# Substitutions in a minibinder directed at a Rhizobium DUF982 protein

The target was a DUF982 domain-containing protein from Rhizobium.

Target sequence: MKRNGLAFRPVGLAMHRIGKYRVVNSVGLAADTLLQHWPTDDGEDFSEAVMACLDGLYDRIPPEDVRAAFIKAAHEANIIVIELVRPAHPRN

Starting minibinder sequence: MSKKQIKIIYKFSDKLKALAAKIGPKAQKIADKAVKEAKKAIKNPPINAGSILRFLFRVHLFIL

Here is the predicted structure of the unmutated complex.
């Protein structure tokens, strides 16, 4: 299983209250997080994020689009998202 | 389960079958069986979308 394939800018998830966070920096790890560690599994954005992970594995969408869907699912689940990247300019 | 989630499950299923078609006949049999089970699960409450998607994703990883 390729949990580390298709890297994207890291995302920190505050899944515990005490300044601890899970770092997700690839499509594979995003999929693992959604399927193994997610507090909900009945959300529409959760479902979209799982689909995005599959599309990313197929190289149908870029890993950064998977990241965007993953963050949206995190917001749906009331998970605080922490951006753990050095300054990057994907739009630049 | 919402109509949007059902649509996502069908799209996921279609992509799994498309992947299996590129891999070969054994993968096709596995994907076809998995998609059939996923569609049955949509009809069998209280199974939720996440459970179905986890199952389909696991099958995808198995044939990949």
């Amino acid at each position: 299983m390729k949990r580390n394939g298709l890297a994207f800018r890291p995302v920190g998830l505050a899944m515990h209250r005490i300044g601890k966070y899970r770092v997700v920096n690839s499509v594979g790890l995003a999929a693992d997080t959604l399927l193994q560690h997610w507090p909900t599994d009945d959300g529409e954005d959760f479902s979209e994020a799982v689909m995005a992970c599959l599309d990313g594995l197929y190289d149908r969408i870029p890993p950064e689009d998977v990241r965007a869907a993953f963050i949206k699912a995190a917001h749906e689940a009331n998970i605080i998202v922490i951006e753990l990247v050095r300054p990057a300019h994907p739009r630049n | 389960m919402s109509k949007k989630q059902i649509k996502i499950i069908y799209k996921f299923s279609d992509k799994l079958k498309a992947l299996a078609a590129k891999i070969g006949p054994k993968a096709q049999k596995i994907a076809d069986k998995a998609v059939k089970e996923a569609k049955k699960a949509i009809k069998n409450p209280p199974i939720n979308a996440g459970s179905i998607l986890r199952f389909l994703f696991r099958v995808h990883l198995f044939i990949l």

All structures and outcomes described here are computed predictions, and none was tested by experiment.

## 1. Variant N48R

N48R, applied to the starting binder, yielded predicted binding equivalent to that of the parent, meaning the best design so far. The binder's loop residue N48 had formed a hydrogen bond with target D41, and arginine lay against the same aspartate in a salt bridge. The charge pair brought no evident advantage, and the substitution was not kept.

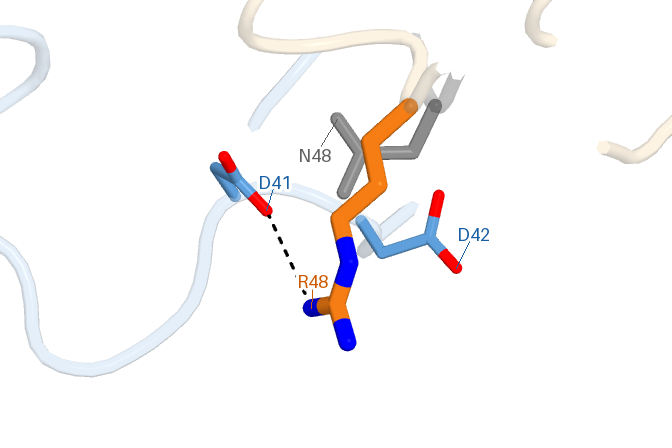
N48R beside target D41 and D42, with the old side chain in gray, the new one in orange and target residues in blue. Throughout, dashed lines are the polar contacts of just the one model drawn; the description keeps to bonds found in a majority of the models.

## 2. Variant F12M

For the F12M variant, binding was expected to be stronger than the parent's. Both side chains reached from the binder's first helix to the hydrophobic target residues V50, M51 and L54. Elsewhere, binder L64 gained contact with target Y58, while binder K15 left target L54. Flexible methionine may have fitted this patch more comfortably than a rigid ring. F12M was carried forward.

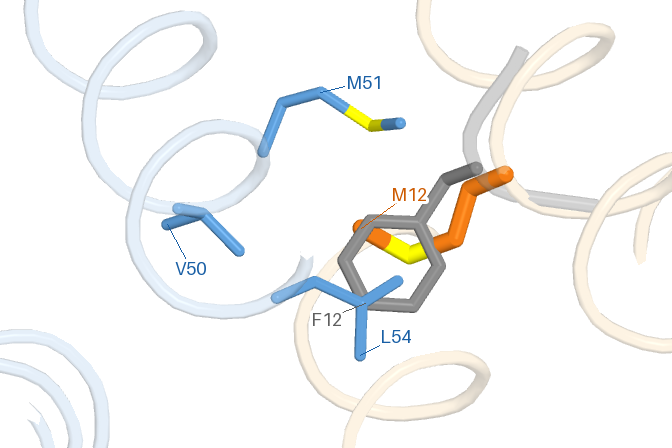
F12M with target V50, M51 and L54.

## 3. Variant Q5Y/A49N

In the modelled complex, Q5Y with A49N was an affinity-reducing change. Binder Q5 had rested against target E44 and hydrogen-bonded to target S47 and the backbone of D42 and G43, whereas tyrosine only grazed target D41 and S47. Binder position 49 went from marginal contact to no lasting contact. Losing the glutamine's hydrogen bonds was a plausible cause, although neither substitution was examined alone. Both were discarded.

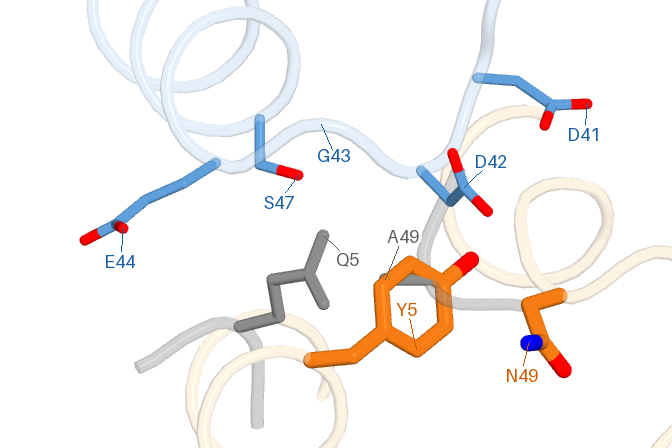
Q5Y and A49N with target D41, D42, G43, E44 and S47.

## 4. Variant K4H/R54W

K4H and R54W together yielded a much looser predicted binder. Histidine at binder position 4 stayed against target E44 but lacked the lysine's salt bridge to target E48. In the binder's third helix, R54 had paired with target D41, touched L35 and F46, and hydrogen-bonded to the backbone of L34 and L35; tryptophan kept only the contact with L35. Either lost charge or added bulk could have contributed, and the parent was retained.

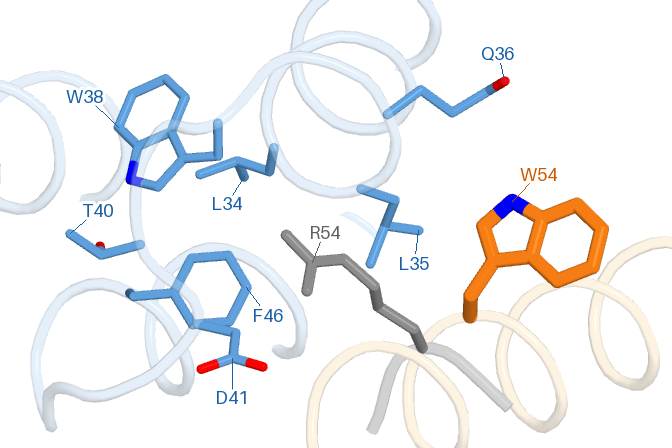
R54W among target residues including L34, L35, D41 and F46.

## 5. Variant S51R/L64D

With S51R and L64D, binding was predicted to be stronger than the parent's. Binder position 51 only brushed target D41, as either serine or arginine. At the binder's C terminus, aspartate replaced the leucine's nonpolar contact with target Y58 by a hydrogen bond. That exchange may have suited a chain end, but other contacts lapsed, including the bond from binder H60 to target Y58, and neither substitution could be credited alone. Both were carried forward.

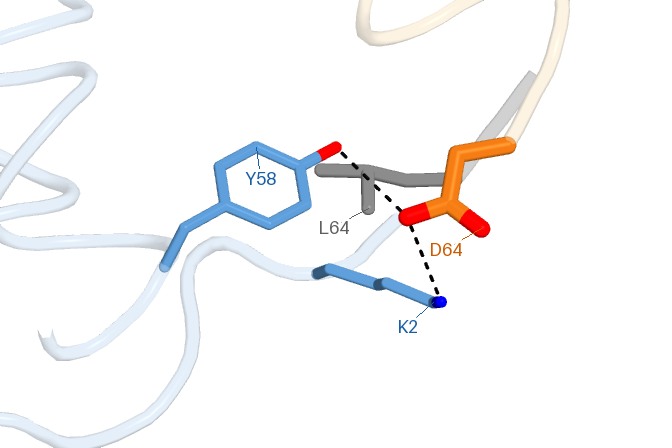
L64D with target K2 and Y58.

## 6. Variant R58L/H60I

For the binder in complex with the target, R58L with H60I was computed to be affinity-neutral. Binder R58 had hydrogen-bonded to the backbone of target L35, a residue that leucine scarcely reached. Isoleucine at binder position 60 preserved the histidine's contact with target L54 and added target Y58. The loss and gain may have cancelled, or both may have been unimportant. The parent was unchanged.

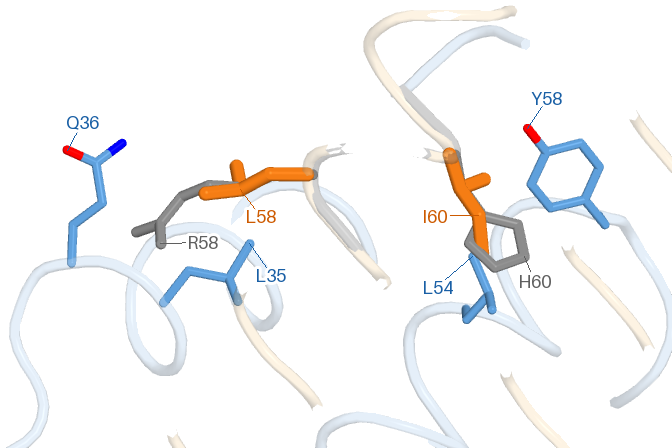
R58L and H60I with target L35, Q36, L54 and Y58.

## 7. Variant N48S

N48S, applied to the parent, yielded a tighter predicted binder. Serine hydrogen-bonded to target D41 as asparagine had, without lying as closely against it. The contacts did not explain the improvement, although a small polar residue might be easier to accommodate in this binder loop. N48S joined F12M, S51R and L64D in the parent.

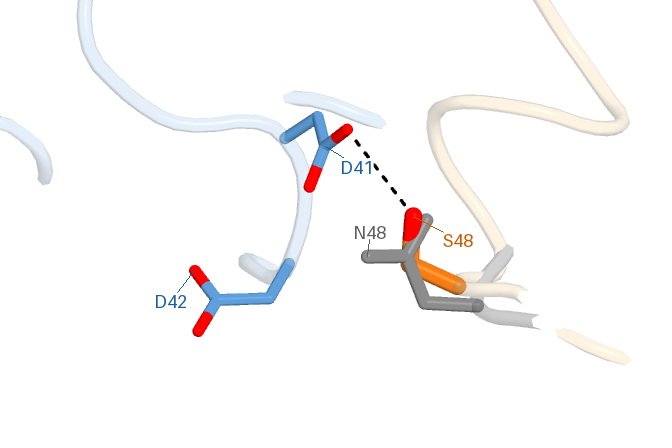
N48S beside target D41 and D42.

## 8. Variant K4R/S48K

For the K4R/S48K variant, expected binding was on par with the parent's. Binder R4 extended the lysine's pairing with target E48 to target E44 and D45. Binder K48 lay against target D41 and D42 without the serine's hydrogen bond, and binder R54 lost its salt bridge to D41. Additional charge pairs in one place thus gave no net benefit, and neither substitution was kept.

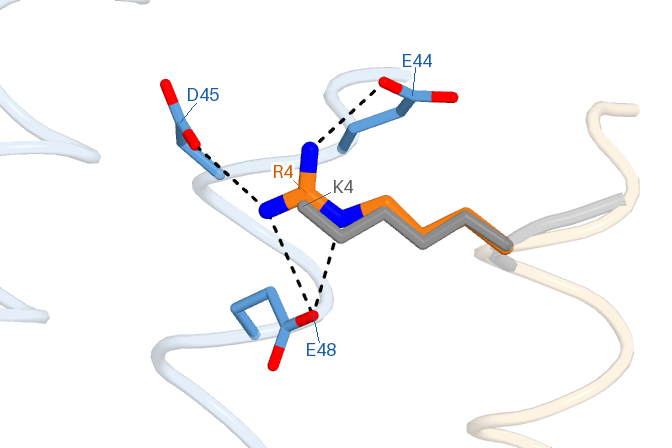
K4R with target E44, D45 and E48.

## 9. Variant R54W/H60Y

R54W with H60Y was predicted to be a strongly affinity-reducing change. Binder W54 spread across target A31, L34, L35, F46 and V50, giving up the arginine's bonds to target D41 and the L34 backbone. Binder Y60 touched target Y58 as well as L54, while binder K15, L19 and R58 lost contacts. The larger rings may have displaced their neighbours, so that broader hydrophobic contact came at the expense of overall fit. The parent was retained.

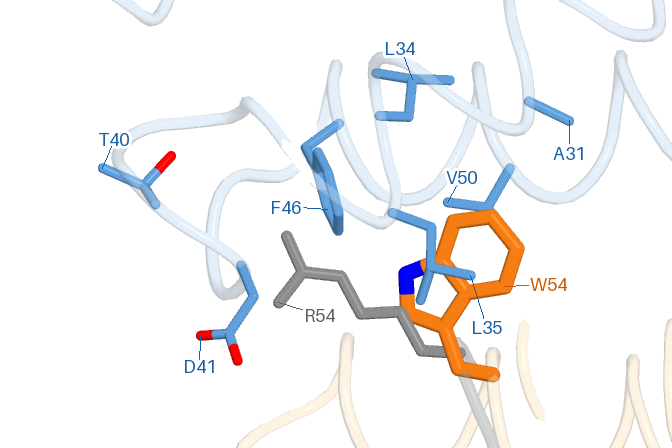
R54W with target A31, L34, L35, T40, D41, F46 and V50.

## 10. Variant R54A

R54A yielded a binder modelled as equivalent to the parent. Alanine hardly reached target L35 and made neither the salt bridge to target D41 nor the hydrogen bond to the L34 backbone. Binder S48 engaged target D41 more closely, perhaps in compensation. The arginine's bonds therefore appeared dispensable, which suggested that their loss alone did not account for the tryptophan variants. R54 remained in the parent.

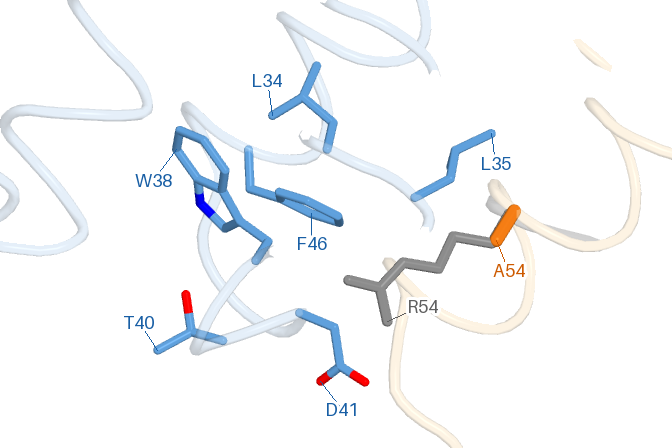
R54A with target L34, L35, W38, T40, D41 and F46.

## 11. Variant S13A

For the S13A variant, binding was expected to match the parent's. Neither residue at this position in the binder's first helix made lasting contact with the target, although binder S48 gained contact with target D42. Alanine generally favors helices, but no benefit was apparent here, and it was not adopted.

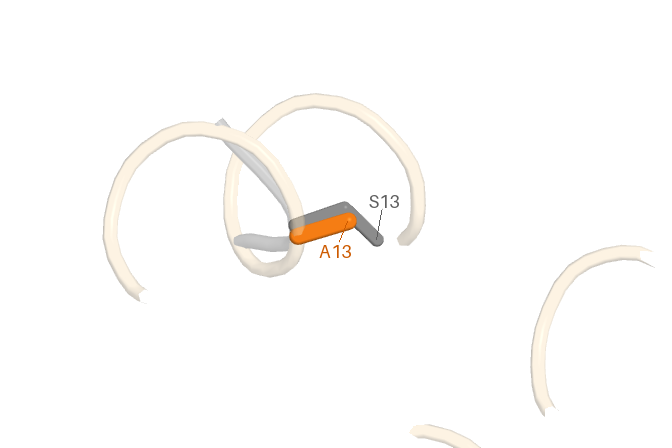
S13A, with no target residue near enough to be drawn.

## 12. Variant R54L/D64N

In the computed complex, R54L with D64N reduced affinity. Leucine at binder position 54 met target L35, F46 and V50 but could not reproduce the arginine's polar bonds. Binder N64 only skimmed target Y58, to which aspartate had hydrogen-bonded, and binder L19 also lost hold of that tyrosine. Since alanine had been tolerated at position 54, the cost may have come from the leucine's shape or the loosening around target Y58. Both substitutions were discarded.

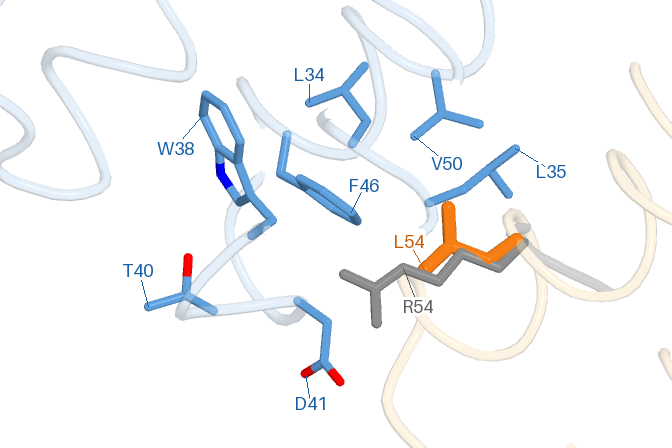
R54L among target residues including L35, D41, F46 and V50.

## 13. Variant K11L

K11L, applied to the parent, yielded equivalent predicted binding. Binder K11 had made only glancing contact with target M51, whereas leucine settled against it. Although the two hydrophobic side chains were chemically well matched, the added contact seemed to count for little. The parent kept its lysine.

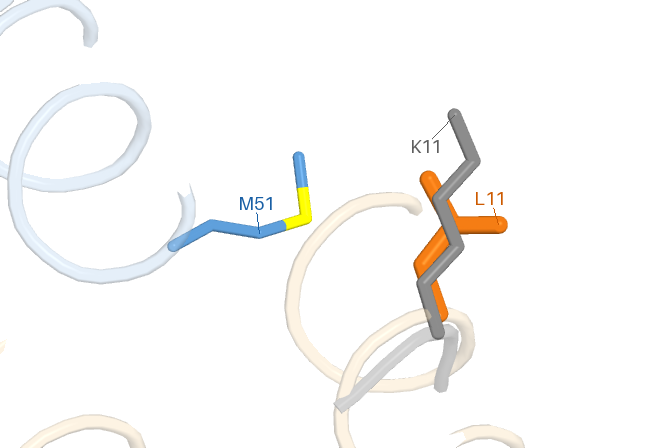
K11L beside target M51.

## 14. Variant K11L/H60W

For K11L combined with H60W, expected binding was far weaker than the parent's. Binder L11 again met target M51. Binder W60 kept the contact with target L54 and both touched and hydrogen-bonded to target Y58, while binder K15 parted from target R60. Because K11L alone had been neutral in the same parent, H60W was the likely cause. Its new contacts did not explain the loss, though the indole may have been too large for the site. Neither substitution was retained.

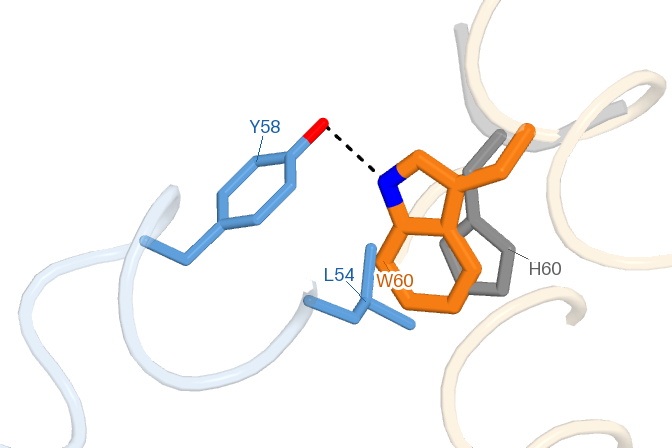
H60W with target L54 and Y58.

## 15. Variant M12H/H60L

M12H with H60L was modelled as a strongly affinity-reducing change. The variant could not be placed reliably on the target, so its contacts were unknown. In the parent, binder M12 had covered target V50, M51 and L54, and binder H60 had also touched L54. Polar histidine was plausibly a poor replacement for methionine on this hydrophobic patch, but a contribution from H60L could not be excluded. The parent stood.

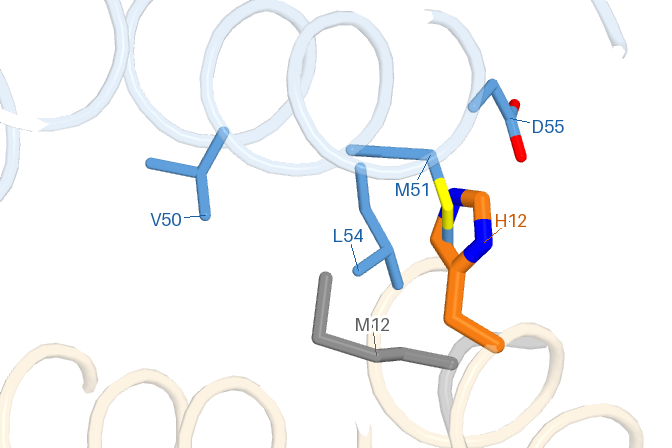
M12H, laid onto the parent's pose, with target V50, M51, L54 and D55.

## 16. Variant K4Q/F57D

K4Q and F57D together yielded a far looser predicted binder, for which no dependable binding arrangement emerged. Binder F57 had nestled among target A31, L35, V50, C53, L54 and L57, and binder K4 had formed a salt bridge with target E48. Burying a carboxylate in such nonpolar surroundings is costly and was probably the larger problem, although glutamine also removed the lysine's charge. Both were discarded.

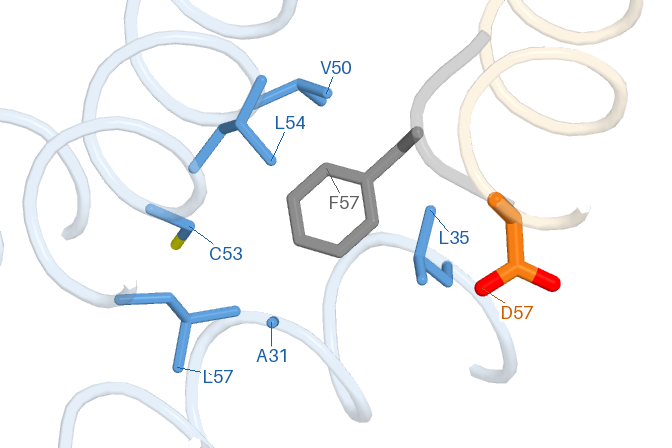
F57D, laid onto the parent's pose, with target A31, L35, V50, C53, L54 and L57.

## 17. Variant K11Y/P46K

For the K11Y/P46K variant, binding was expected to be stronger than the parent's. Binder Y11 lay against target M51 and D55 and hydrogen-bonded to the aspartate, while binder K15 gave up its contact with M51 and its salt bridge to D55. Binder loop position 46 had no persistent target contact before or after. Tyrosine offered a hydroxyl that leucine had lacked, which may have mattered, but an indirect effect of P46K remained possible. Both were carried forward.

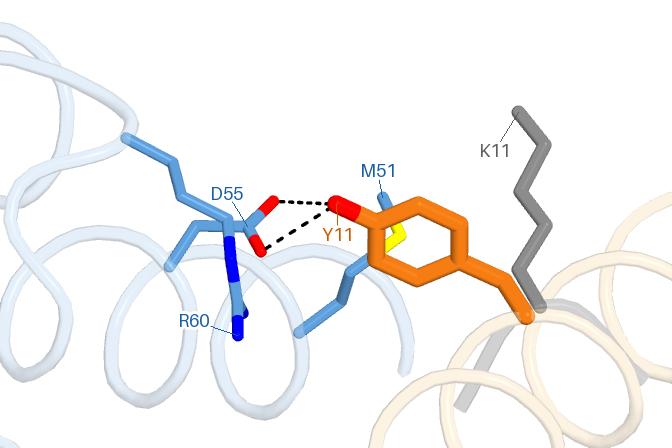
K11Y with target M51, D55 and R60.

## 18. Variant R54H/D64A

For the bound complex, R54H with D64A was predicted to be affinity-reducing. Binder H54 kept contact with target L35 but lost target F46, the salt bridge to D41 and the hydrogen bonds to the backbone of L34 and T40. Binder A64 could not hydrogen-bond to target Y58. As in variant 12, both sites had changed at once, so the cost could not be apportioned. The parent was retained.

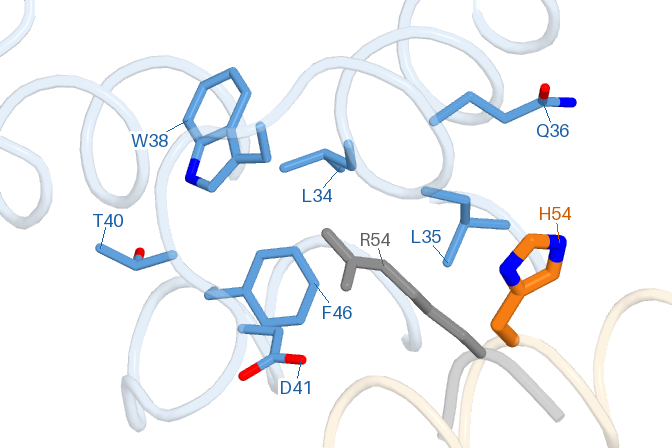
R54H among target residues including L34, L35, T40, D41 and F46.

## 19. Variant L19Y/R54E

L19Y and R54E, applied to the parent, yielded a looser predicted binder. Binder Y19 rested on target Y58 as leucine had, but binder D64 lost its hydrogen bond to that residue. Binder E54 retained only the contact with target L35 and put a negative charge where arginine had paired with target D41. Repulsion was a reasonable explanation, as was the disturbance around Y58. Neither substitution was kept.

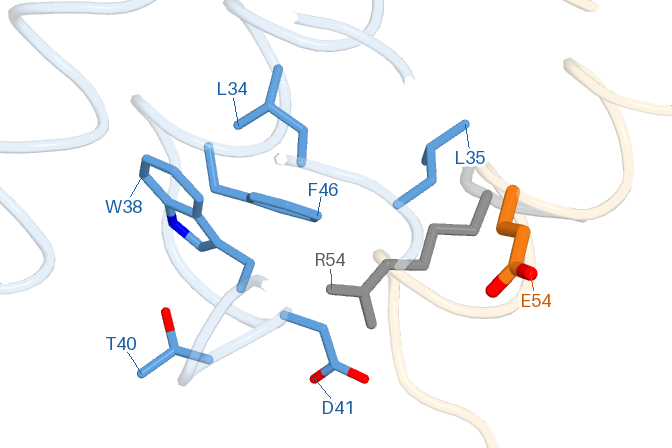
R54E with target L34, L35, W38, T40, D41 and F46.

## The final design and the preferences of the target

The best design was variant 17, which carried K11Y, F12M, P46K, N48S, S51R and L64D. Its predicted binding was far better than that of the starting design, and its interface was modelled with confidence.

Final sequence: MSKKQIKIIYYMSDKLKALAAKIGPKAQKIADKAVKEAKKAIKNPKISAGRILRFLFRVHLFID

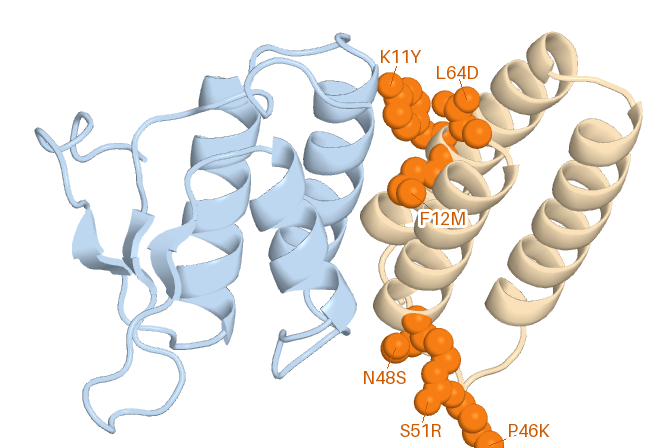
The whole final complex, with the target in pale blue, the binder in pale orange and the side chains that differ from the start as orange spheres.

The predictions favored a hydrophobic centre, with binder F57 among target A31, L35, V50, C53, L54 and L57, and methionine in preference to phenylalanine at binder position 12, over target V50, M51 and L54. Binder I8, L19 and L53 supplied further packing, although their individual importance was not established.

Around this centre, the favored design met the target's acidic residues with polar partners. Binder K4 paired with target E48, binder Q5 bonded to the backbone of target D42 and G43, and a small serine at binder position 48 joined the backbone of binder G50 in holding target D41. Binder Y11 reached target M51 and D55, and binder D64 bonded to target Y58, although each arrived with a second substitution. Binder position 54 accepted arginine or alanine, and position 60 accepted histidine or, alongside R58L, isoleucine.

The predictions argued most directly against tryptophan at binder position 60. On the less certain evidence of paired substitutions, they also disfavored aspartate at 57, histidine at 12, tyrosine at 5 or 60, and tryptophan, leucine, histidine or glutamate at 54. Overall, they favored keeping the centre nonpolar and its surroundings hydrogen-bonded, and avoiding bulk added merely to increase contact.